# Designing a minibinder for a MerR-like DNA binding protein

The target is a MerR-like DNA binding protein from Microbacterium.

Target sequence: MTSRHLPVRIARVDLKAAAVAAGIHPDTLRKFVDLGLVTAHTDRTGSLWFARTVPDRVHTIVRLHSDLAVNYAGIALVLDLLARIEQLEQQRPIRLEGDTSWT

Starting binder: SSEEREEKKEFLRNFIKNAEKKIKSTEAELKYLEESGAGSEEKKRELRDRLAELKEWKSKAKRVLKYLQ

Modelled complex:
């Protein structure tokens, strides 16, 4: 008898499901992929899939564009810089600044 | 490069300035709705959520700017 408690797989959604979850049209999501604002992954069959984090990313893109009038090139920069600082702050508990030569 | 770093800093200063303007206008709209009794509770909640998001983006942008100094 096999257990029904298999590990939960990393959530993957197709284009349509990702767009619905993000509250946008699939064509808009594809546009964001083409602009490099959202990552689409390809499985071994050639089908596209998206991480479950995509709706949050899309929300950020839409709000930056609508609320702050940031063009898509600027949005890409903001997203990149925010990701880089978040990564750095997760990796450096207390000693990152102790040996920095920031001239 | 040093030129790229200066360009990113200038972009971020402008981004922060624009976020501050939007925060002030959003706060003013929320205050008006609260004081006049106009606007639904849903609208006020939306404005509070947008305000929190703007403040978070401003805070993060300021941290990035600090690291670029």
């Amino acid at each position: 008898m096999t257990s029904r408690h298999l590990p939960v797989r990393i959530a993957r959604v197709d284009l349509k499901a990702a767009a619905v979850a993000a509250g946008i049209h699939p064509d808009t999501l594809r546009k964001f992929v083409d602009l490099g604002l959202v990552t689409a992954h390809t499985d071994r069959t050639g089908s596209l899939w998206f991480a479950r984090t995509v709706p949050d990313r899309v929300h950020t893109i839409v709000r930056l564009h609508s609320d702050l009038a940031v063009n898509y090139a600027g949005i890409a920069l903001v997203l990149d810089l925010l990701a880089r600082i978040e990564q750095l702050e997760q990796q450096r508990p207390i000693r990152l600044e102790g040996d920095t030569s920031w001239t | 490069s040093s030129e790229e770093r200066e360009e990113k800093k200038e972009f971020l200063r402008n981004f922060i300035k624009n976020a501050e303007k939007k925060i002030k206008s959003t706060e003013a709209e929320l205050k008006y709705l609260e004081e006049s009794g106009a606007g639904s509770e849903e609208k006020k909640r939306e404005l509070r959520d947008r305000l929190a998001e703007l403040k978070e983006w401003k805070s993060k942008a300021k941290r990035v700017l600090k690291y670029l100094q």

Every structure here is a computed model, and every binding outcome is a prediction from those models rather than a measurement.

## The binder's second helix

Q: Should R50H be avoided?

A: Yes, predicted binding drops. The binder's Arg50 lies against the target's Arg63, positive beside positive, whereas histidine hydrogen-bonds to the target's Asp67. That looks like a good trade, so the contacts leave the drop unexplained.

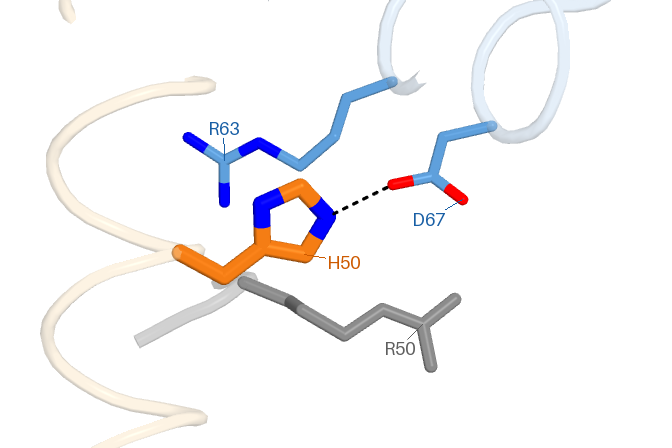
R50H near target Arg63 and Asp67, with the old side chain gray, the new one orange and target residues blue. Here and below, any dashes link polar atoms that lie close in one sampled model; the description keeps to bonds found in a majority of the models.

Q: With V64S, does the binder become less sticky toward the target?

A: No, it is predicted to be stickier, and becomes the running best. Valine touches the target's Leu81 and Ile85, while the smaller, polar serine keeps only Ile85. Why that helps is unclear.

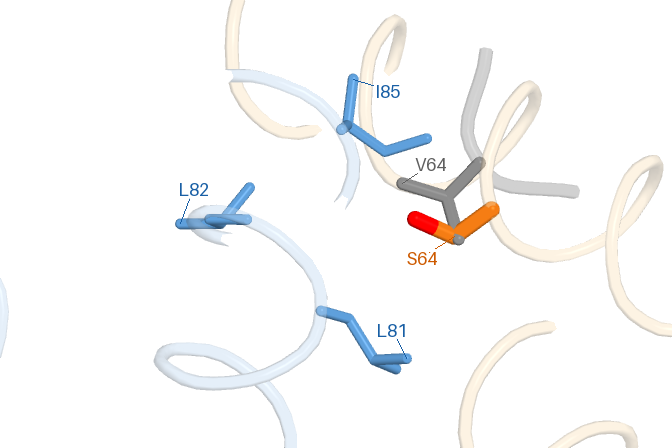
V64S with target Leu81, Leu82 and Ile85.

Q: Is W57F better, worse or the same as the running best?

A: About the same in predicted binding, so tryptophan stays. Phenylalanine still meets the target's Thr60, Arg63 and Leu64 but misses Leu68, and the binder's Lys60 leaves target Ile85. A smaller aromatic ring seems sufficient.

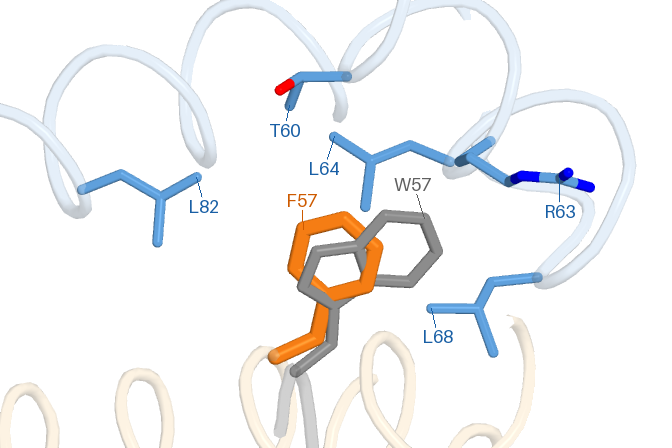
W57F with target Thr60, Arg63, Leu64, Leu68 and Leu82.

## Both helices and the target's leucine-rich face

Q: Should we avoid K8F?

A: Yes, predicted binding falls sharply. Both side chains touch the target's Leu77, but the binder's Phe11, Leu12 and Arg63 lose hold of target Leu77, Leu81 and Ile85, respectively. The rigid ring may unsettle its neighbours.

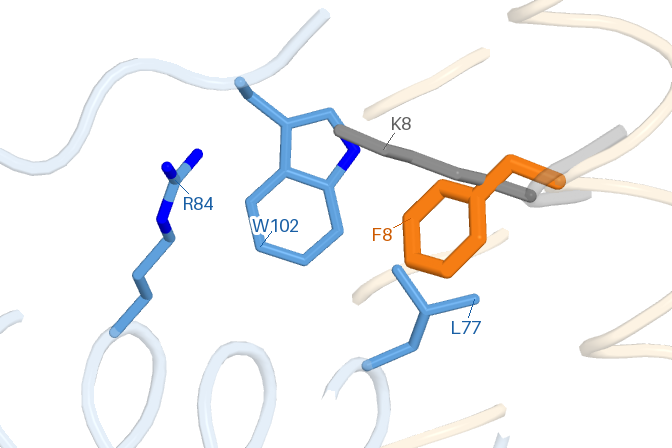
K8F with target Leu77, Arg84 and Trp102.

Q: Does F11A+R50K make the binder less sticky?

A: No, predicted binding improves, and both replacements carry forward. Phe11 spans the target's Val70, Gly74, Leu77 and Val78; alanine keeps only Leu77. Lys50 trades arginine's like-charge contact for a salt bridge to target Asp67.

Elsewhere, the binder's Lys8 reaches Leu81, Leu12 reaches Val78, and Asn18 hydrogen-bonds to the backbone of Leu68. Its Phe15, Lys22 and Glu53 let go of target Val70, Leu68 and His59, respectively. The binder seems to resettle, and neither replacement can take sole credit.

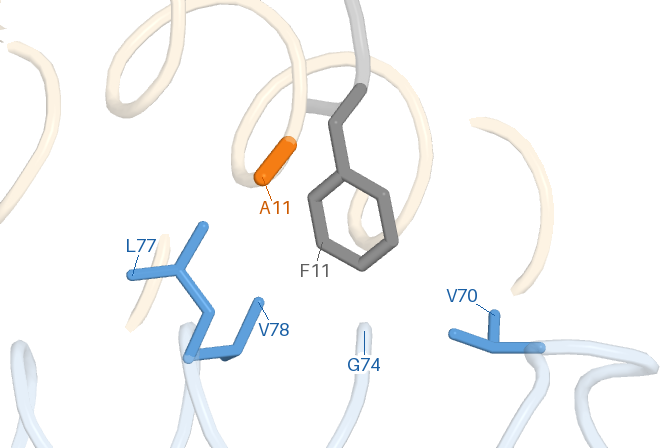
F11A with target Val70, Gly74, Leu77 and Val78.

Q: How does E53G+Y67E compare with the running best?

A: It is predicted to bind worse. Glycine gives up the salt bridge from the binder's Glu53 to the target's Arg63, and tends to weaken helices. Glu67 touches target Ile85 as tyrosine does, but puts a charge beside a hydrophobic side chain. Either could matter.

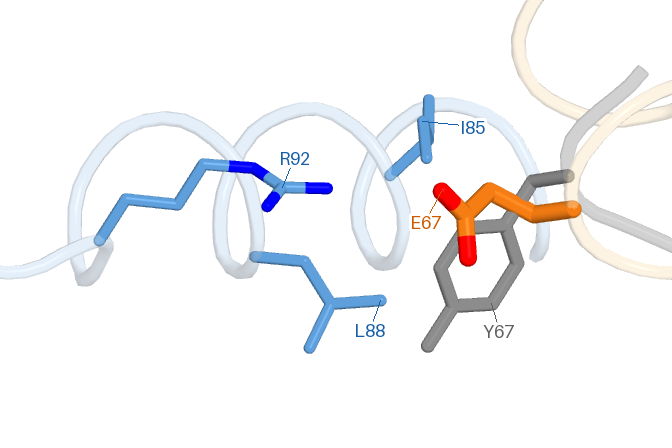
Y67E with target Ile85, Leu88 and Arg92.

Q: Is N18I+R63N one to avoid?

A: Yes, it is predicted to be far worse, and the model cannot place it reliably. Isoleucine's side chain cannot make Asn18's hydrogen bond to the backbone of target Leu68. Neutral asparagine cannot replace the salt bridge from the binder's Arg63 to target Glu89.

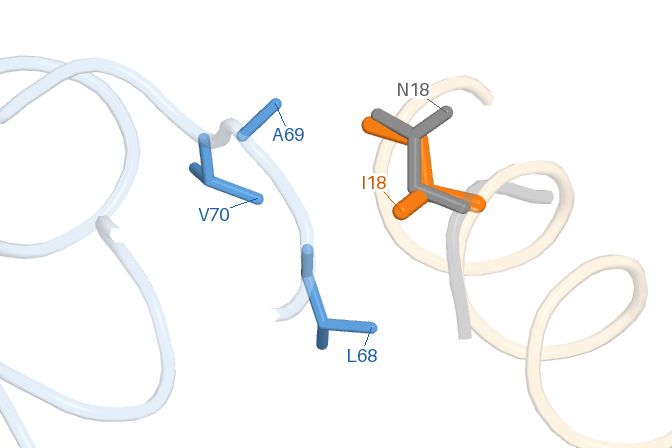
N18I with target Leu68, Ala69 and Val70.

Q: With K60D+A61Q, is the binder less sticky?

A: Yes, much less in the prediction, with no trustworthy bound arrangement. The binder's Lys60 rests on the target's Leu82, which Ala61 just grazes. Short, negative aspartate may make a poor substitute for lysine's long hydrocarbon stem, and glutamine may crowd the spot.

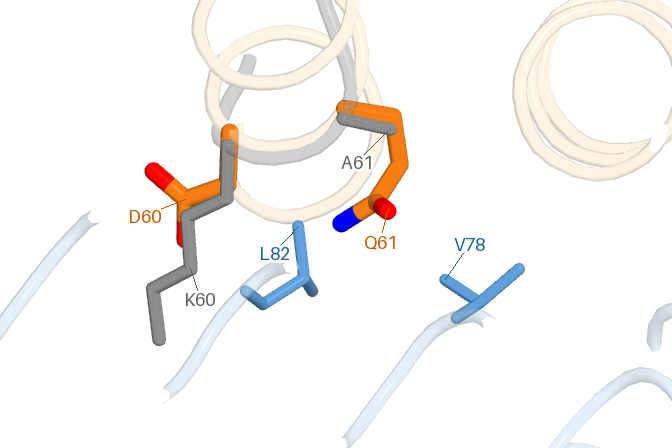
K60D+A61Q laid onto the earlier design's pose, with target Val78 and Leu82.

## The first helix and the region around target Asp67

Q: Is A11P+A19V better, worse or the same?

A: Far worse in predicted binding. Proline keeps alanine's contact with the target's Leu77, and Val19 presses on Leu68, which alanine only brushes. The binder's Lys22 also reaches Leu68, but its Leu12 loses Val78 and Leu81. Proline may distort the helix, though valine could contribute too.

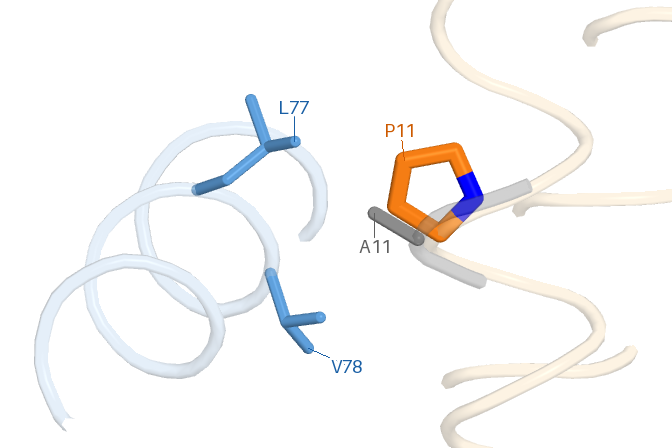
A11P with target Leu77 and Val78.

Q: Should K22N be avoided?

A: Yes, predicted binding drops steeply. Lysine lies against the target's Asp67. Asparagine keeps that contact, hydrogen-bonds to its backbone and touches Leu68, while the binder's Ala11 loses target Leu77. A positive charge near Asp67 may be worth more than the new bond.

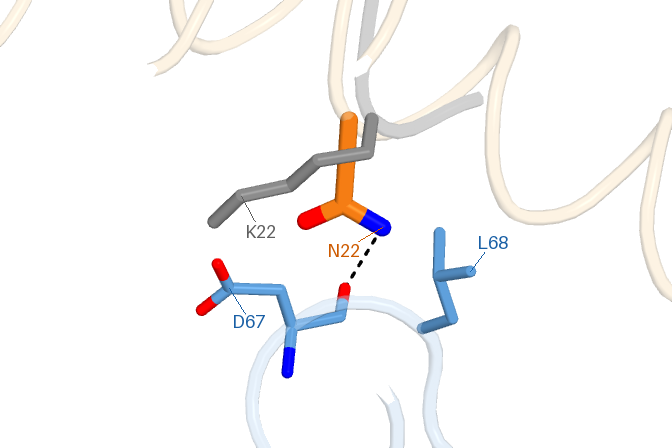
K22N with target Asp67 and Leu68.

Q: Does F15I+K22R leave the binder less sticky?

A: Yes, far less, by prediction. Phe15 covers the target's Leu68 and Val78; isoleucine meets Leu64, Val70 and Val78 instead. Arg22 forms a salt bridge to target Asp67, while the binder's Lys50 loses its own. The binder's Ala11 and Leu12 lose Leu77 and Leu81, although Lys8 and Glu53 gain contacts. The interface appears to shift, and either replacement could be responsible.

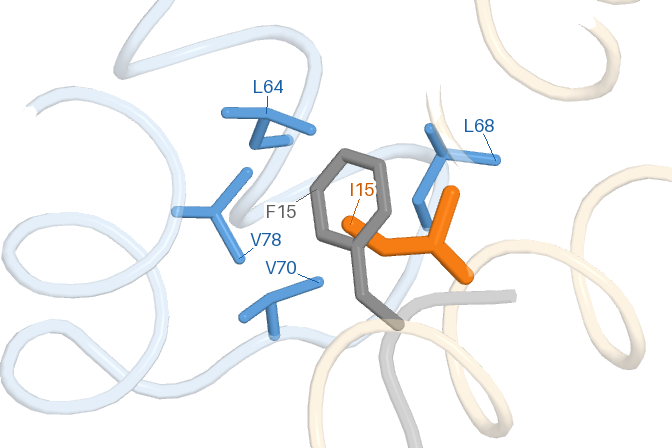
F15I with target Leu64, Leu68, Val70 and Val78.

## Charged and hydrophobic contacts along both helices

Q: Where does E53Y+Y67I stand against the running best?

A: About level in predicted binding, so it is not kept. Tyr53 exchanges the salt bridge for packing against the target's Arg63 and Asp67, and Ile67 retains tyrosine's contact with target Ile85. That bridge therefore looks replaceable, at least in this pairing.

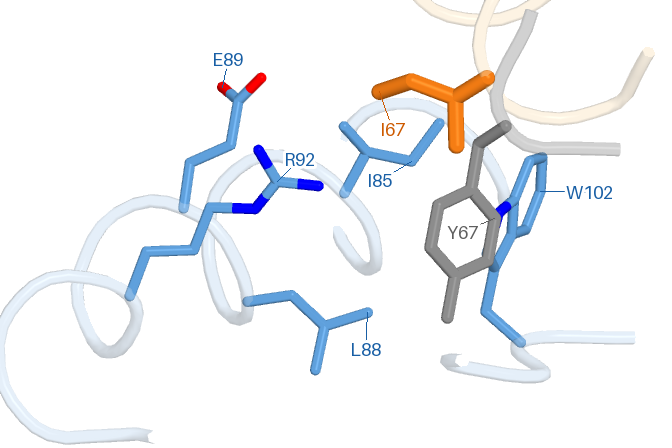
Y67I with target Ile85, Leu88, Glu89, Arg92 and Trp102.

Q: Should we steer clear of K8R+L12A?

A: Yes, predicted binding weakens. Arg8 swaps lysine's contact with the target's Leu81 for a salt bridge to Asp80, and remains near the positive Arg84. Ala12 only skims Val78, where leucine covers Val78 and Leu81. Other binder residues pick up Leu77 and Leu81, but perhaps cannot make up for the lost leucine.

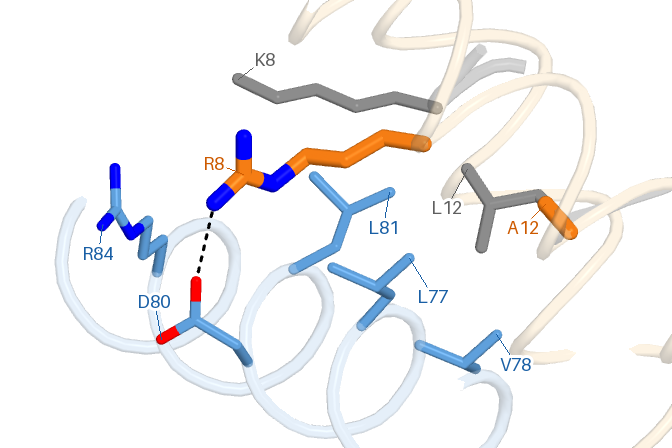
K8R+L12A with target Leu77, Val78, Asp80, Leu81 and Arg84.

Q: With K50L+R63N, does the binder lose stickiness?

A: Yes, the predicted loss is large, and its position on the target becomes uncertain. The replacements remove the positive charges that pair with the target's Asp67 and Glu89. R63N has appeared only alongside other replacements, so its own cost is unknown.

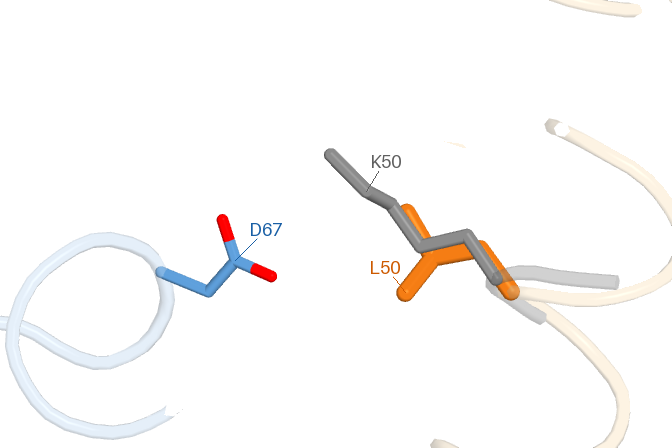
K50L laid onto the earlier design's pose, with target Asp67.

Q: Is K8Q+W57F better, worse or the same?

A: Better in predicted binding, and it becomes the running best. Gln8 keeps lysine's contact with the target's Leu81 without placing a positive charge near Arg84. Phe57 matches the contacts tryptophan now makes, with target Thr60, Leu64, Leu79 and Leu82.

W57F alone was neutral, which points toward glutamine, but that was in an earlier design. Removing charge cannot be the whole story either, given K8F; a flexible side chain may matter too.

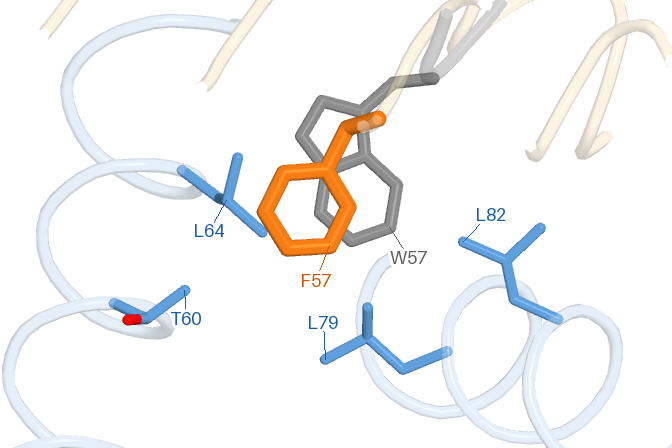
W57F with target Thr60, Leu64, Leu79 and Leu82.

## The middle of each helix and the outer surface

Q: Should A19E be avoided?

A: Yes, predicted binding falls a long way, and no dependable complex emerges. The binder's Ala19 sits just at the edge of target Leu68. Glutamate probably brings too much bulk and charge to this hydrophobic spot.

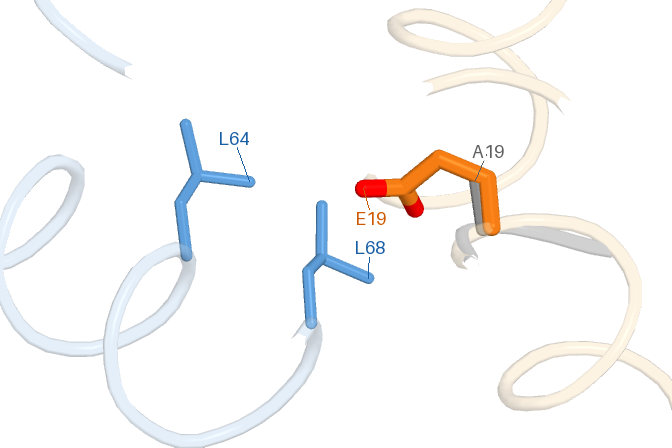
A19E laid onto the earlier design's pose, with target Leu64 and Leu68.

Q: Does E6Q+E27K make the binder less sticky?

A: No, it is predicted to be about equally sticky, and is not kept. Neither position makes lasting contact with the target, before or after, which probably explains the indifference.

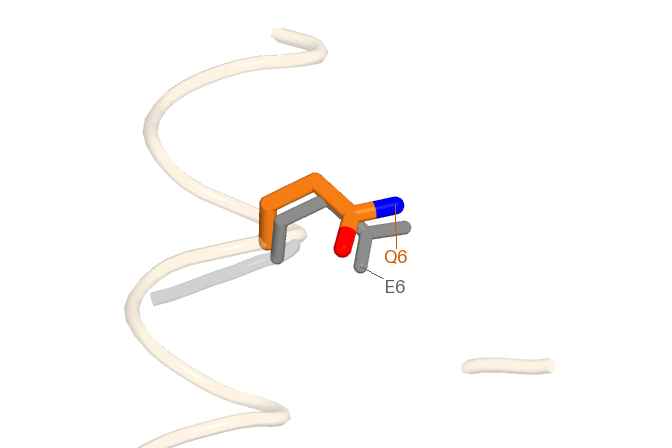
E6Q, with no target residue close enough to be drawn.

Q: How does N18F compare with the running best?

A: It is predicted to be far worse, with no reliable placement. The binder's Asn18 touches target Leu68 and hydrogen-bonds to its backbone. Like the isoleucine tried earlier, phenylalanine cannot supply that bond. Here the replacement stands alone, strengthening the case for asparagine.

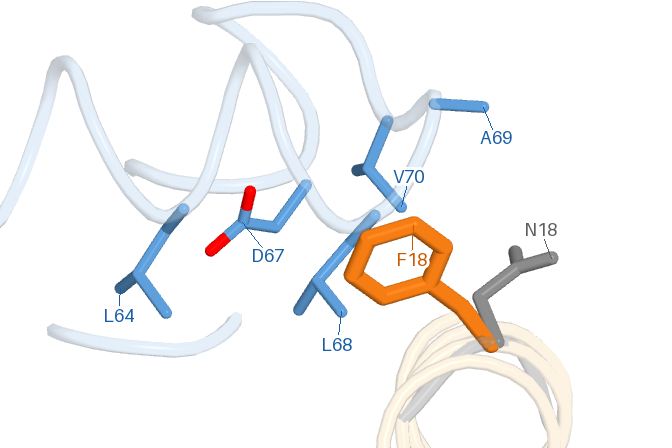
N18F laid onto the earlier design's pose, with target Leu64, Asp67, Leu68, Ala69 and Val70.

Q: Is K60W one to avoid?

A: Yes, predicted binding drops sharply, and the model finds no convincing fit. The binder's Lys60 lays its stem on target Leu82 and now also forms a salt bridge with Glu86. Neither tryptophan nor the earlier aspartate offers that combination of slender chain and positive tip.

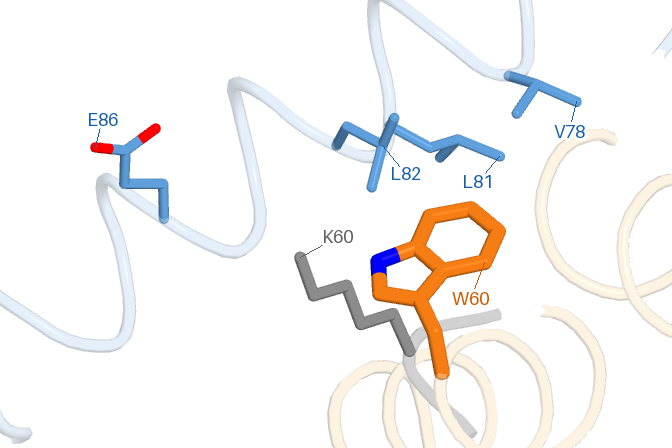
K60W with target Val78, Leu81, Leu82 and Glu86.

## What this target wants

The best design overall carries K8Q+F11A+R50K+W57F+V64S. It is predicted to bind far better than the start, with a confidently modelled interface.

Final binder: SSEEREEQKEALRNFIKNAEKKIKSTEAELKYLEESGAGSEEKKRELRDKLAELKEFKSKAKRSLKYLQ

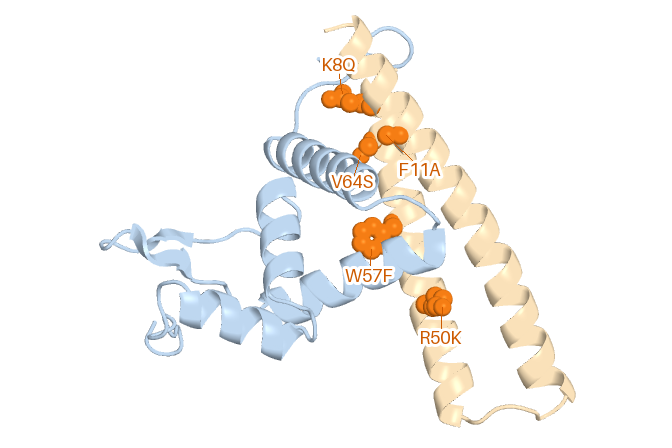
The final complex, with the target pale blue, the binder pale orange and side chains that differ from the start as orange spheres.

The predictions favor a hydrophobic centre. The binder's Leu12 and Phe15 cover target Leu68, Val78 and Leu81, and an aromatic ring at 57 meets Thr60, Leu64, Leu79 and Leu82. Binder position 67 rests on Ile85, with tyrosine or possibly isoleucine. Small residues suit binder positions 11, 19 and 64, and glutamine suits position 8.

Around that centre, they favor matched polar partners: the binder's Asn18 for the backbone of target Leu68, Lys22 and Lys50 for Asp67, Lys60 for Glu86, and Arg63 for Glu89. The binder's Glu53 pairs with target Arg63 but appears more negotiable.

They argue against large rings at binder positions 8, 18 and 60, glutamate at 19, histidine at 50 and asparagine at 22. Proline at 11, glycine at 53, alanine at 12 and isoleucine at 15 are also suspect, though each was tried only with another replacement.